Q: The target is a Knr4/Smi1-like domain-containing protein from Gammaproteobacteria.

Target sequence: MSNIENLKHILNPPLDPLETDTDWDPVENQLGIKLPQDYKDFITSYGTGSVDSFLWIFNPFSKNQNINLFKCLETYREVFEYLDKNTSEIAIFSLFPAARGLLPFAATDNGDVLFWLVDGDPENWSIVINDARQDEYEKFDVSLVAFLTDILSNKLKSDVLPVGFPTENPSFRSIC

Starting nanobody, numbered sequentially along its chain: EVQLVESGGGLVQAGGSLRLSCVASGIIFRSPFLAWYRQPPGNERDWVATIAFGRTYYADSVKGRFTVSRDNAKNTLYLQMNSLEPEDTATYYCWDLMRDIWGQGTLVTVSS

Folding the sequences together gives this model.
């Protein structure tokens, strides 16, 4: 398991991270579950912004509804309800809070969505990537910070993420 | 600001084909939840097709005739319409479900 300091060597954090907070109790009380510590460390160190102007980690403290963890989850639930109402042929994955449901935590500029598979101890949740172009999923048994560290250093490759991600010199851009 | 612009509408004979495009301009990221709706003259908007999480969904009235797809390199959502019928006559709109924004629409007229 990688820690946040390994990621910082590859992806320089901003000097003044946007939309950070240290009080995670209200977030976790509202979700009804605990979140991985390395996700909290990521938000604390980086805040709201994009990795390589492409990958956005959802932030529960963000005013931007398109990347707020709660607003994104709410929107995804509404879309599932909409699809269920409009077609009986919805082949859907189980969305949190269903048992072993997927909890969205990130998205790409291509519309791919990254989820935690909520199963057991938060420190051991898998990452699942849904390809926005086709009904396909990738699963990685790594934490968020390990995933980012390995993807950005080319130790891990995703078939869903485009060949141009990561760039040769990955950067984080603070923008909300 | 994110904006959606539809194009590709026009007059076509029954049995013909058209391909509509919806180009998204703007920032942040493209929504994984995009849809086509249509509004026949004097009627309500009707759902046509949705692409969500890489899956496509179609209204019964268009299944087998219409295909929705997306090309992320061109930032474009497509609706391929085949075997067009006069009842397909409508203004066609794209909708970004995540941002709740609509395009201005493109008119399709199918003559008999």
């Amino acid at each position: 398991m990688s820690n946040i300091e390994n990621l910082k060597h590859i992806l320089n954090p901003p000097l003044d991270p946007l939309e950070t907070d240290t009080d995670w109790d209200p977030v976790e009380n509202q979700l009804g579950i605990k979140l991985p510590q390395d996700y909290k460390d990521f938000i604390t160190s980086y805040g709201t912004g994009s990795v390589d102007s492409f990958l956005w980690i959802f932030n529960p403290f963000s005013k931007n509804q398109n990347i707020n963890l709660f607003k994104c989850l709410e929107t995804y639930r509404e879309v599932f309800e909409y699809l269920d109402k409009n077609t009986s042929e919805i082949a859907i994955f189980s969305l949190f809070p269903a048992a072993r449901g997927l909890l969205p935590f990130a998205a790409t500029d291509n519309g791919d969505v990254l989820f935690w598979l909520v199963d057991g101890d938060p420190e051991n949740w898998s990452i699942v990537i849904n390809d926005a172009r086709q009904d396909e999923y990738e699963k990685f048994d790594v934490s968020l910070v390990a995933f980012l560290t390995d993807i950005l250093s080319n130790k891990l490759k995703s078939d869903v993420l485009p060949v141009g991600f990561p760039t040769e010199n990955p950067s984080f851009r603070s923008i909300c | 600001e994110v904006q959606l612009v539809e194009s590709g509408g026009g007059l076509v004979q029954a049995g013909g084909s058209l391909r509509l495009s919806c180009v998204a301009s703007g920032i942040i990221f493209r929504s994984p939840f995009l849809a086509w709706y249509r509004q026949p003259p004097g009627n309500e908007r009707d759902w046509v097709a949705t692409i969500a999480f890489g899956r496509t969904y179609y209204a019964d009235s268009v299944k087998g005739r219409f295909t929705v797809s997306r090309d992320n390199a061109k930032n474009t959502l497509y609706l391929q319409m085949n075997s067009l019928e006069p009842e397909d006559t409508a203004t066609y709109y794209c909708w970004d479900l995540m941002r709740d924004i609509w395009g201005q629409g493109t008119l399709v007229t199918v003559s008999s």

A: All structures and binding changes here are a computational model's predictions, not experimental observations.

Q: What happens with S31Y, F33Y and F53L in the binder? S31 has no steady partner, F33 lies against target Y76 and V79, and F53 sits among target Y76, F80, F93, V113 and F115.

A: Predicted binding is weaker. The mutant cannot be placed reliably on the target, so no mutation can be singled out.

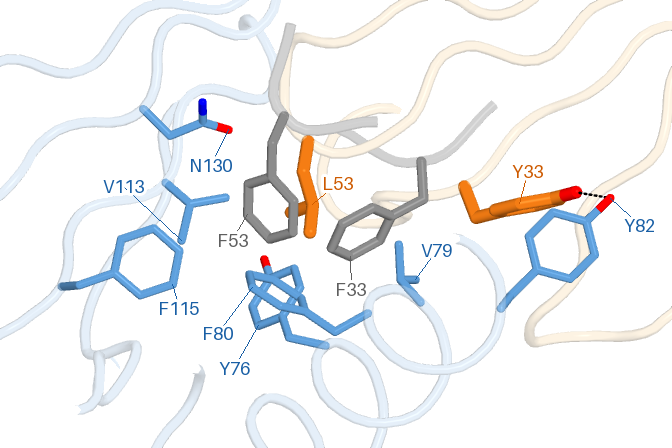
F53L and F33Y near target Y76, V79, F80 and F115, with old side chains gray, new ones orange and target residues blue. The close-ups each come from a single predicted structure, whose polar contacts are dashed; only those that persist from model to model count as bonds in the text.

Q: How about F29Y with M98F? F29 in CDR1 touches target W56 and N66, and M98 in CDR3 also meets N66.

A: This is a predicted loss, with an uncertain pose. Both side chains grow, so crowding near target N66 is one possibility.

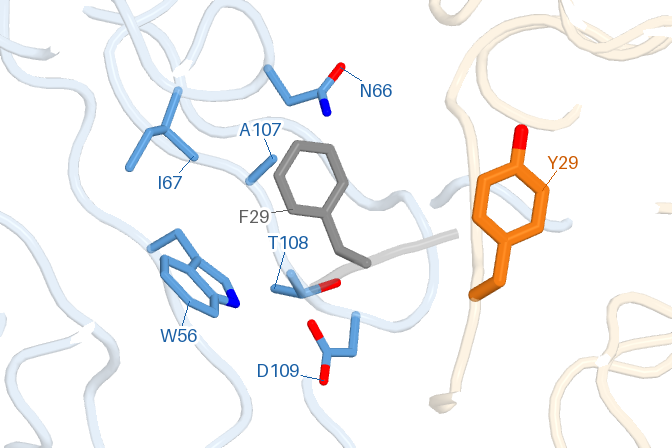
F29Y laid onto the earlier pose, near target W56, N66 and D109.

Q: And F29S with F33I, replacing the rings against target W56 and Y76, respectively?

A: The pair is predicted to destabilize the complex. No dependable pose emerges, though losing aromatic surface may contribute.

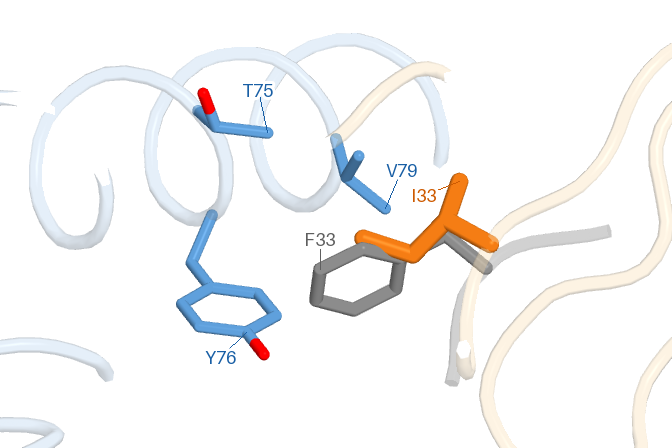
F33I beside target T75, Y76 and V79.

Q: What about P32Q, F33L and F53Y? P32 rests on target G111 and V113, while both phenylalanines reach target Y76.

A: The predicted loss is large, and the binding geometry is unresolved. Glutamine and a tyrosine hydroxyl may be too polar for this greasy surface.

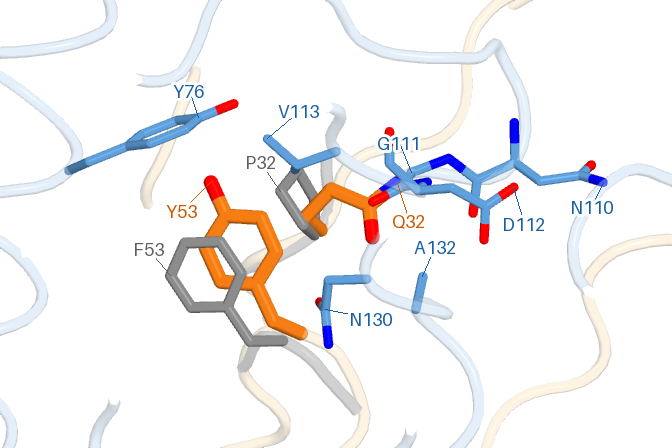
F53Y and P32Q laid onto the earlier pose, near target Y76, V113 and N130.

Q: Suppose F33W is combined with R55K. F33 covers target Y76 and V79, and R55 in CDR2 forms a salt bridge with target D135.

A: Predicted binding is much weaker, with no trustworthy pose. Lysine preserves the charge, making tryptophan the likelier suspect, but neither is isolated.

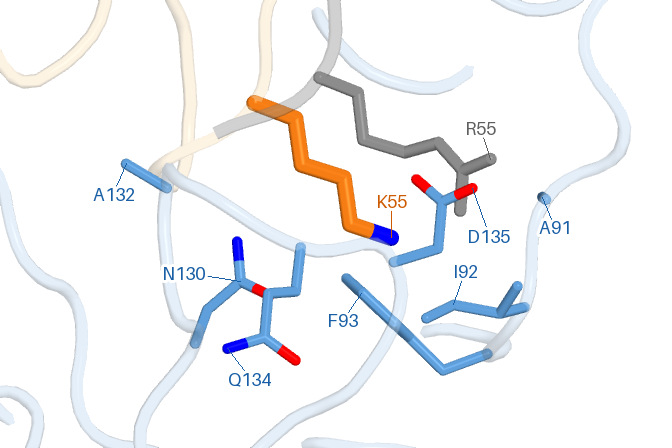
R55K near target I92, F93 and D135.

Q: What do F29T and R30E do? F29 contacts target W56 and N66, and R30 hydrogen-bonds to the backbone of target D109.

A: They give a predicted gain, and this mutant becomes the best design so far. T29 fits against target W56, T108 and D109. E30 makes a backbone-to-backbone hydrogen bond with D109, touches target N110 and forms a salt bridge with target R133. Charge pairing may help, although T29 could matter as much.

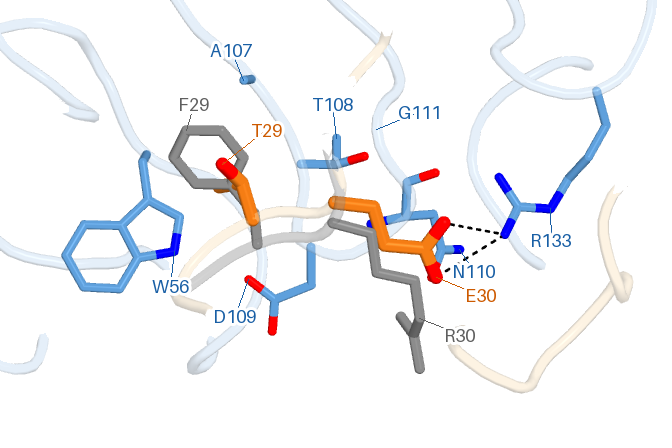
R30E and F29T with target W56, D109, N110 and R133.

Q: On that background, what about P32Q and R55Y? P32 now meets target Y76 and V113, while R55 touches target I92 and pairs with D135.

A: They are predicted to destabilize the complex greatly. The placement is unreliable, but giving up proline's rigidity or the charge at 55 could be responsible.

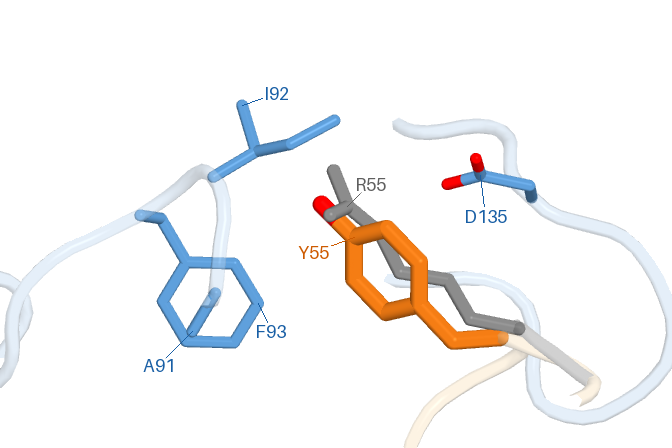
R55Y laid onto the earlier pose, near target I92, F93 and D135.

Q: And F53Y with Y57G? F53 occupies the pocket around target F80, F93 and F115, and Y57 leans on target T87 and E89.

A: A large predicted loss follows, without a credible pose. The hydroxyl may suit the pocket poorly, and glycine leaves no side chain at 57.

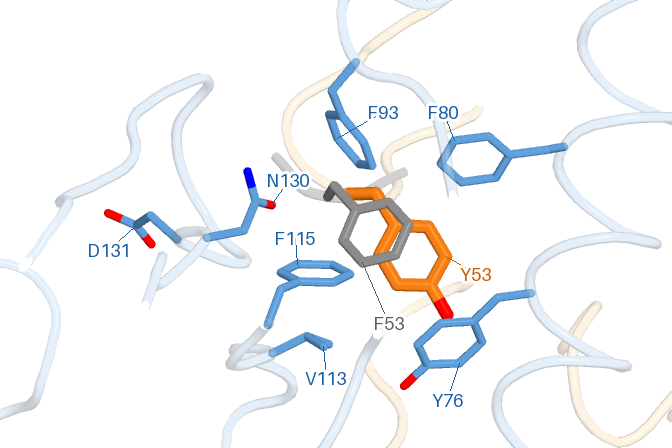
F53Y laid onto the earlier pose, among target Y76, F80, F93 and F115.

Q: What if F53L, R55K and R99N come together? F53 fills that pocket, R55 pairs with target D135, and R99 in CDR3 only grazes target N66.

A: Predicted binding is stronger, and all three carry forward. L53 nestles among target F80, F93, V113 and F115, with a backbone hydrogen bond to target N130. K55 keeps the salt bridge, and N99 hydrogen-bonds to N66, perhaps adding a useful polar anchor. F53L and R55K each appeared in an earlier loss, so their companions evidently matter.

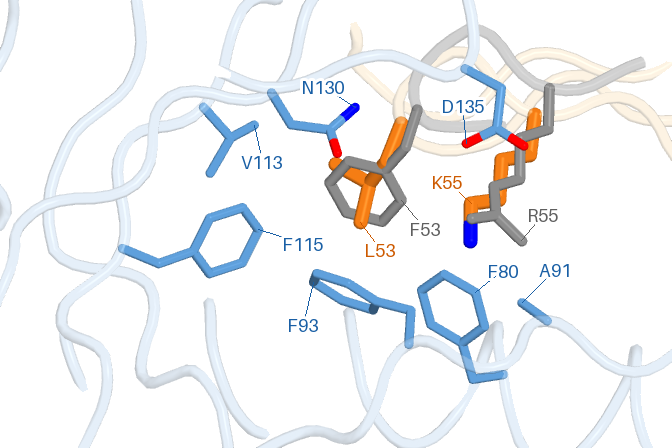
F53L and R55K with target F80, F93, F115 and D135.

Q: How does S31N with L97F fare? S31 lacks a steady contact, and L97 in CDR3 touches target V79.

A: Predicted binding is far weaker than for the best design so far. With the pose in doubt, contacts cannot explain why.

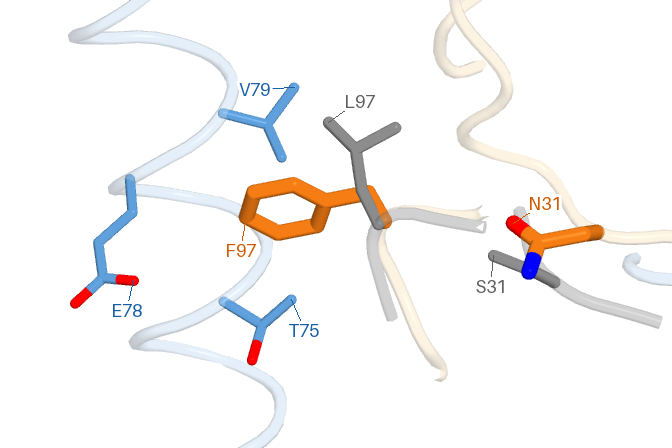
L97F and S31N, with target T75, E78 and V79.

Q: And T50I with L97F? T50 in CDR2 sits against target L83, along the same helix as V79.

A: The pair is predicted to stabilize the complex, making this the best design so far. I50 reaches target Y82 as well as L83, and F97 stays on V79. Extra nonpolar surface plausibly suits this helix, even though binder K55 loses its salt bridge and binder Y37 its hydrogen bond to Y82. L97F is therefore acceptable in this setting, casting suspicion on S31N.

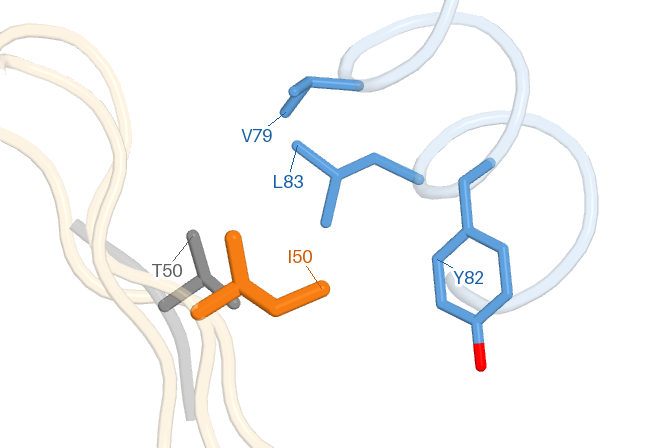
T50I against target V79, Y82 and L83.

Q: What about I28V, G54F and N99L? I28 touches target W56, G54 skims the target stretch from N130 to D135, and N99 hydrogen-bonds to target N66.

A: The result is a large predicted loss and an undetermined pose. Leucine's side chain cannot make that hydrogen bond, and a ring may not fit where glycine sat.

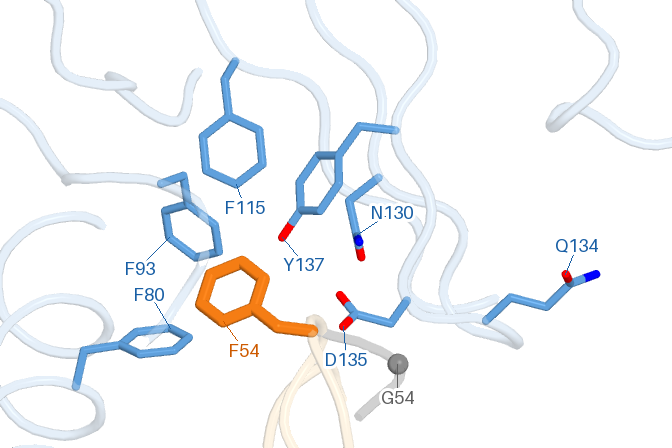
G54F laid onto the earlier pose, near target F93, N130 and D135.

Q: What follows from I28H and S31N, given that I28 lies on target W56 and S31 has no regular partner?

A: Predicted binding is weaker. Neither new residue holds a steady contact, and binder E30 loses its backbone bond to target D109 and its salt bridge with R133. CDR1 may be sitting less well.

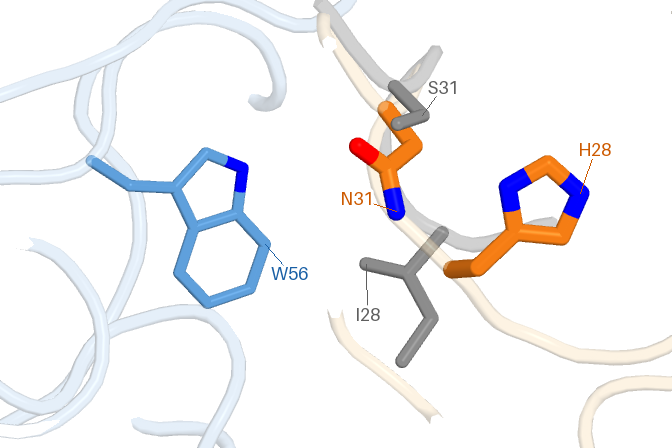
I28H and S31N, with target W56.

Q: And E30H with S31N? E30 engages target D109, N110 and R133, while S31 remains unengaged.

A: This is a predicted loss. H30 hydrogen-bonds to the D109 backbone and touches N110, but the salt bridge is gone, and N31 finds no partner. Either could be at fault, though every mutant containing S31N has fared worse.

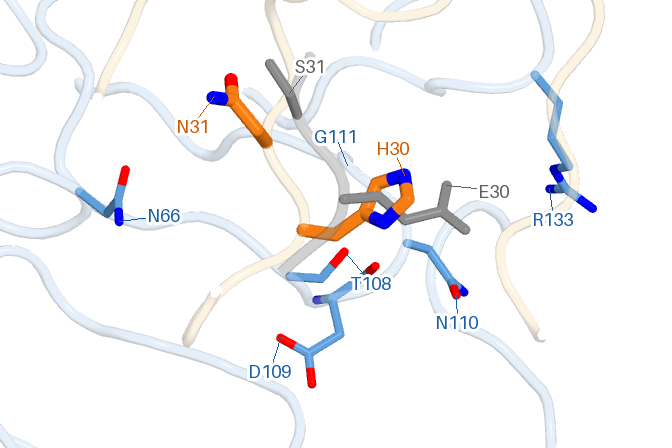
E30H and S31N, with target D109, N110 and R133.

Q: What about E30Y and G54Y? E30 has those same partners, and G54 lies lightly along target N130 to D135.

A: They are predicted to destabilize the complex severely. Y30 merely brushes the target's D109 loop. Y54 makes broad contact, including target I92, F93 and D135, but binder L53 loses its backbone bond to N130. The added bulk may displace CDR2, so more contact need not help.

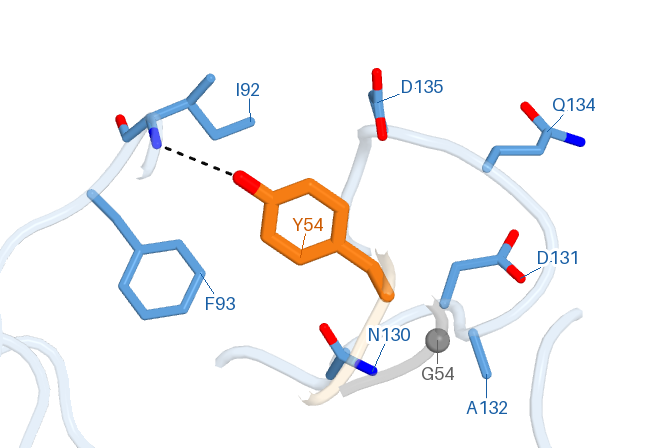
G54Y among target I92, F93, N130 and D135.

Q: How do L53M and F97L compare? L53 sits in the pocket by target F80 and F115, and F97 covers target V79.

A: Predicted binding is much weaker. M53 keeps the pocket contacts and adds target Y76, but L97 hardly reaches V79. The pose shifts, and CDR1 loses contacts with target W56 and D109. Either mutation might unsettle the overall fit.

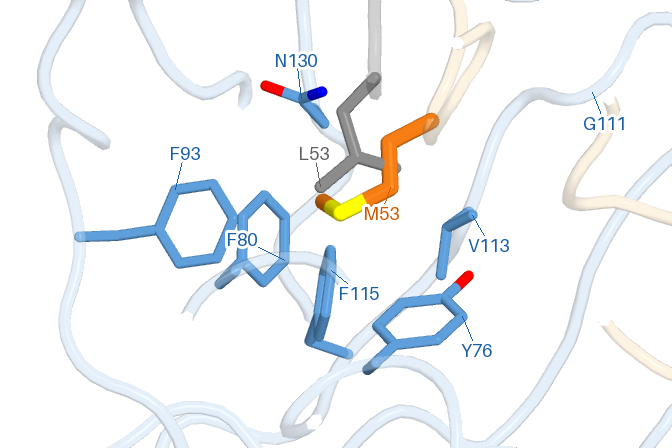
L53M among target Y76, F80, F93 and F115.

Q: What happens with E30H and T56K? E30 bonds to target D109 and R133, and binder T56 in CDR2 has no steady contact.

A: There is a predicted gain, and both mutations are kept. H30 hydrogen-bonds to the D109 backbone and rests against target D109 and N110, while K56 just skims R133. Binder L53 and K55 pick up target I92, and binder Y37 regains its bond to Y82. K56's own contacts explain little, so its effect may be indirect. The salt bridge at 30 appears dispensable.

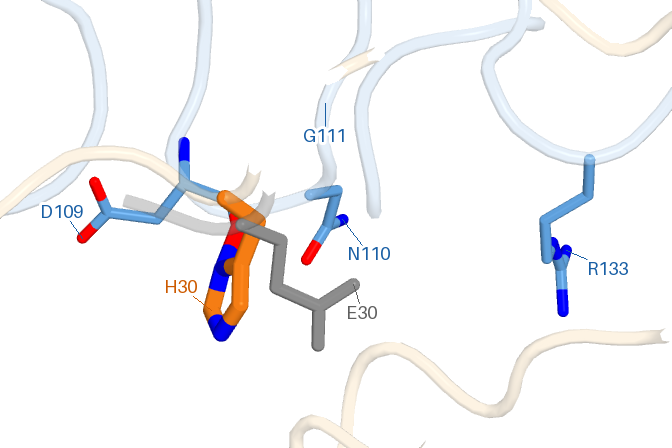
E30H with target D109, N110 and R133.

Q: And T29F with N99R? T29 touches target W56, and N99 hydrogen-bonds to target N66.

A: Restoring these original residues gives a predicted loss. F29 only brushes target D109, and R99 makes scant contact with N66. Shorter side chains seem to fit better here, although the two effects cannot be separated.

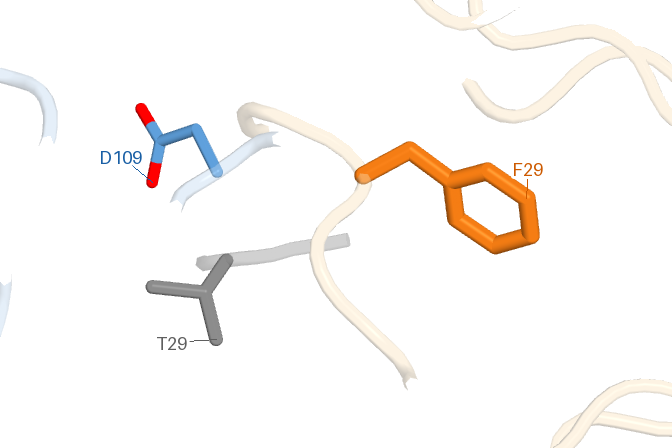
T29F near target D109, with the old binder laid onto the new pose.

Q: Which design is best overall?

A: It carries F29T, R30H, T50I, F53L, R55K, T56K, L97F and R99N. Its predicted binding is much stronger than the starting design's, and its interface is modelled with confidence.

Its sequence is: EVQLVESGGGLVQAGGSLRLSCVASGIITHSPFLAWYRQPPGNERDWVAIIALGKKYYADSVKGRFTVSRDNAKNTLYLQMNSLEPEDTATYYCWDFMNDIWGQGTLVTVSS

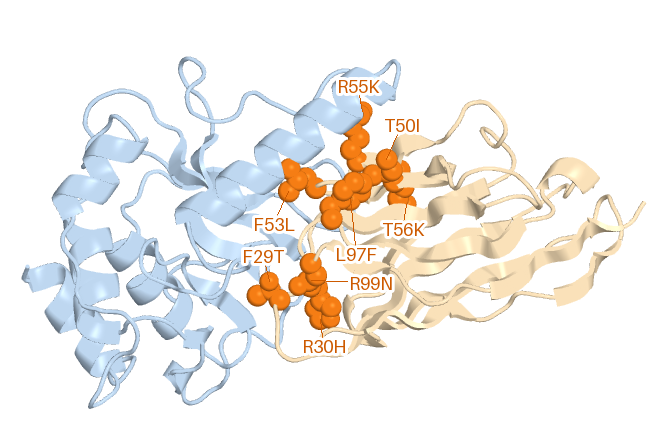
The final complex, with the target pale blue, the binder pale orange and side chains that differ from the start as orange spheres.

Q: What does this target want from a binder?

A: The predictions favor a nonpolar center. Binder L53 fills the pocket of target F80, I92, F93, V113 and F115, with a backbone bond to N130. Binder P32, F33, I50, Y57, F97 and M98 cover the target helix around Y76, V79, Y82 and L83, where hydrophobic or aromatic side chains suit.

At the rim, they favor binder T29 against target W56, and hydrogen bonds from binder H30, Y37 and N99 to target D109, Y82 and N66, respectively. Binder K55 supplies a positive charge, paired in the final model with target E89.

They disfavor mutants that replace binder S31, P32 or F33, put a ring at 54, or place tyrosine or methionine at 53. Because mutations always came in groups, these preferences are inferences, and a substitution found in a predicted loss can still belong in a better combination.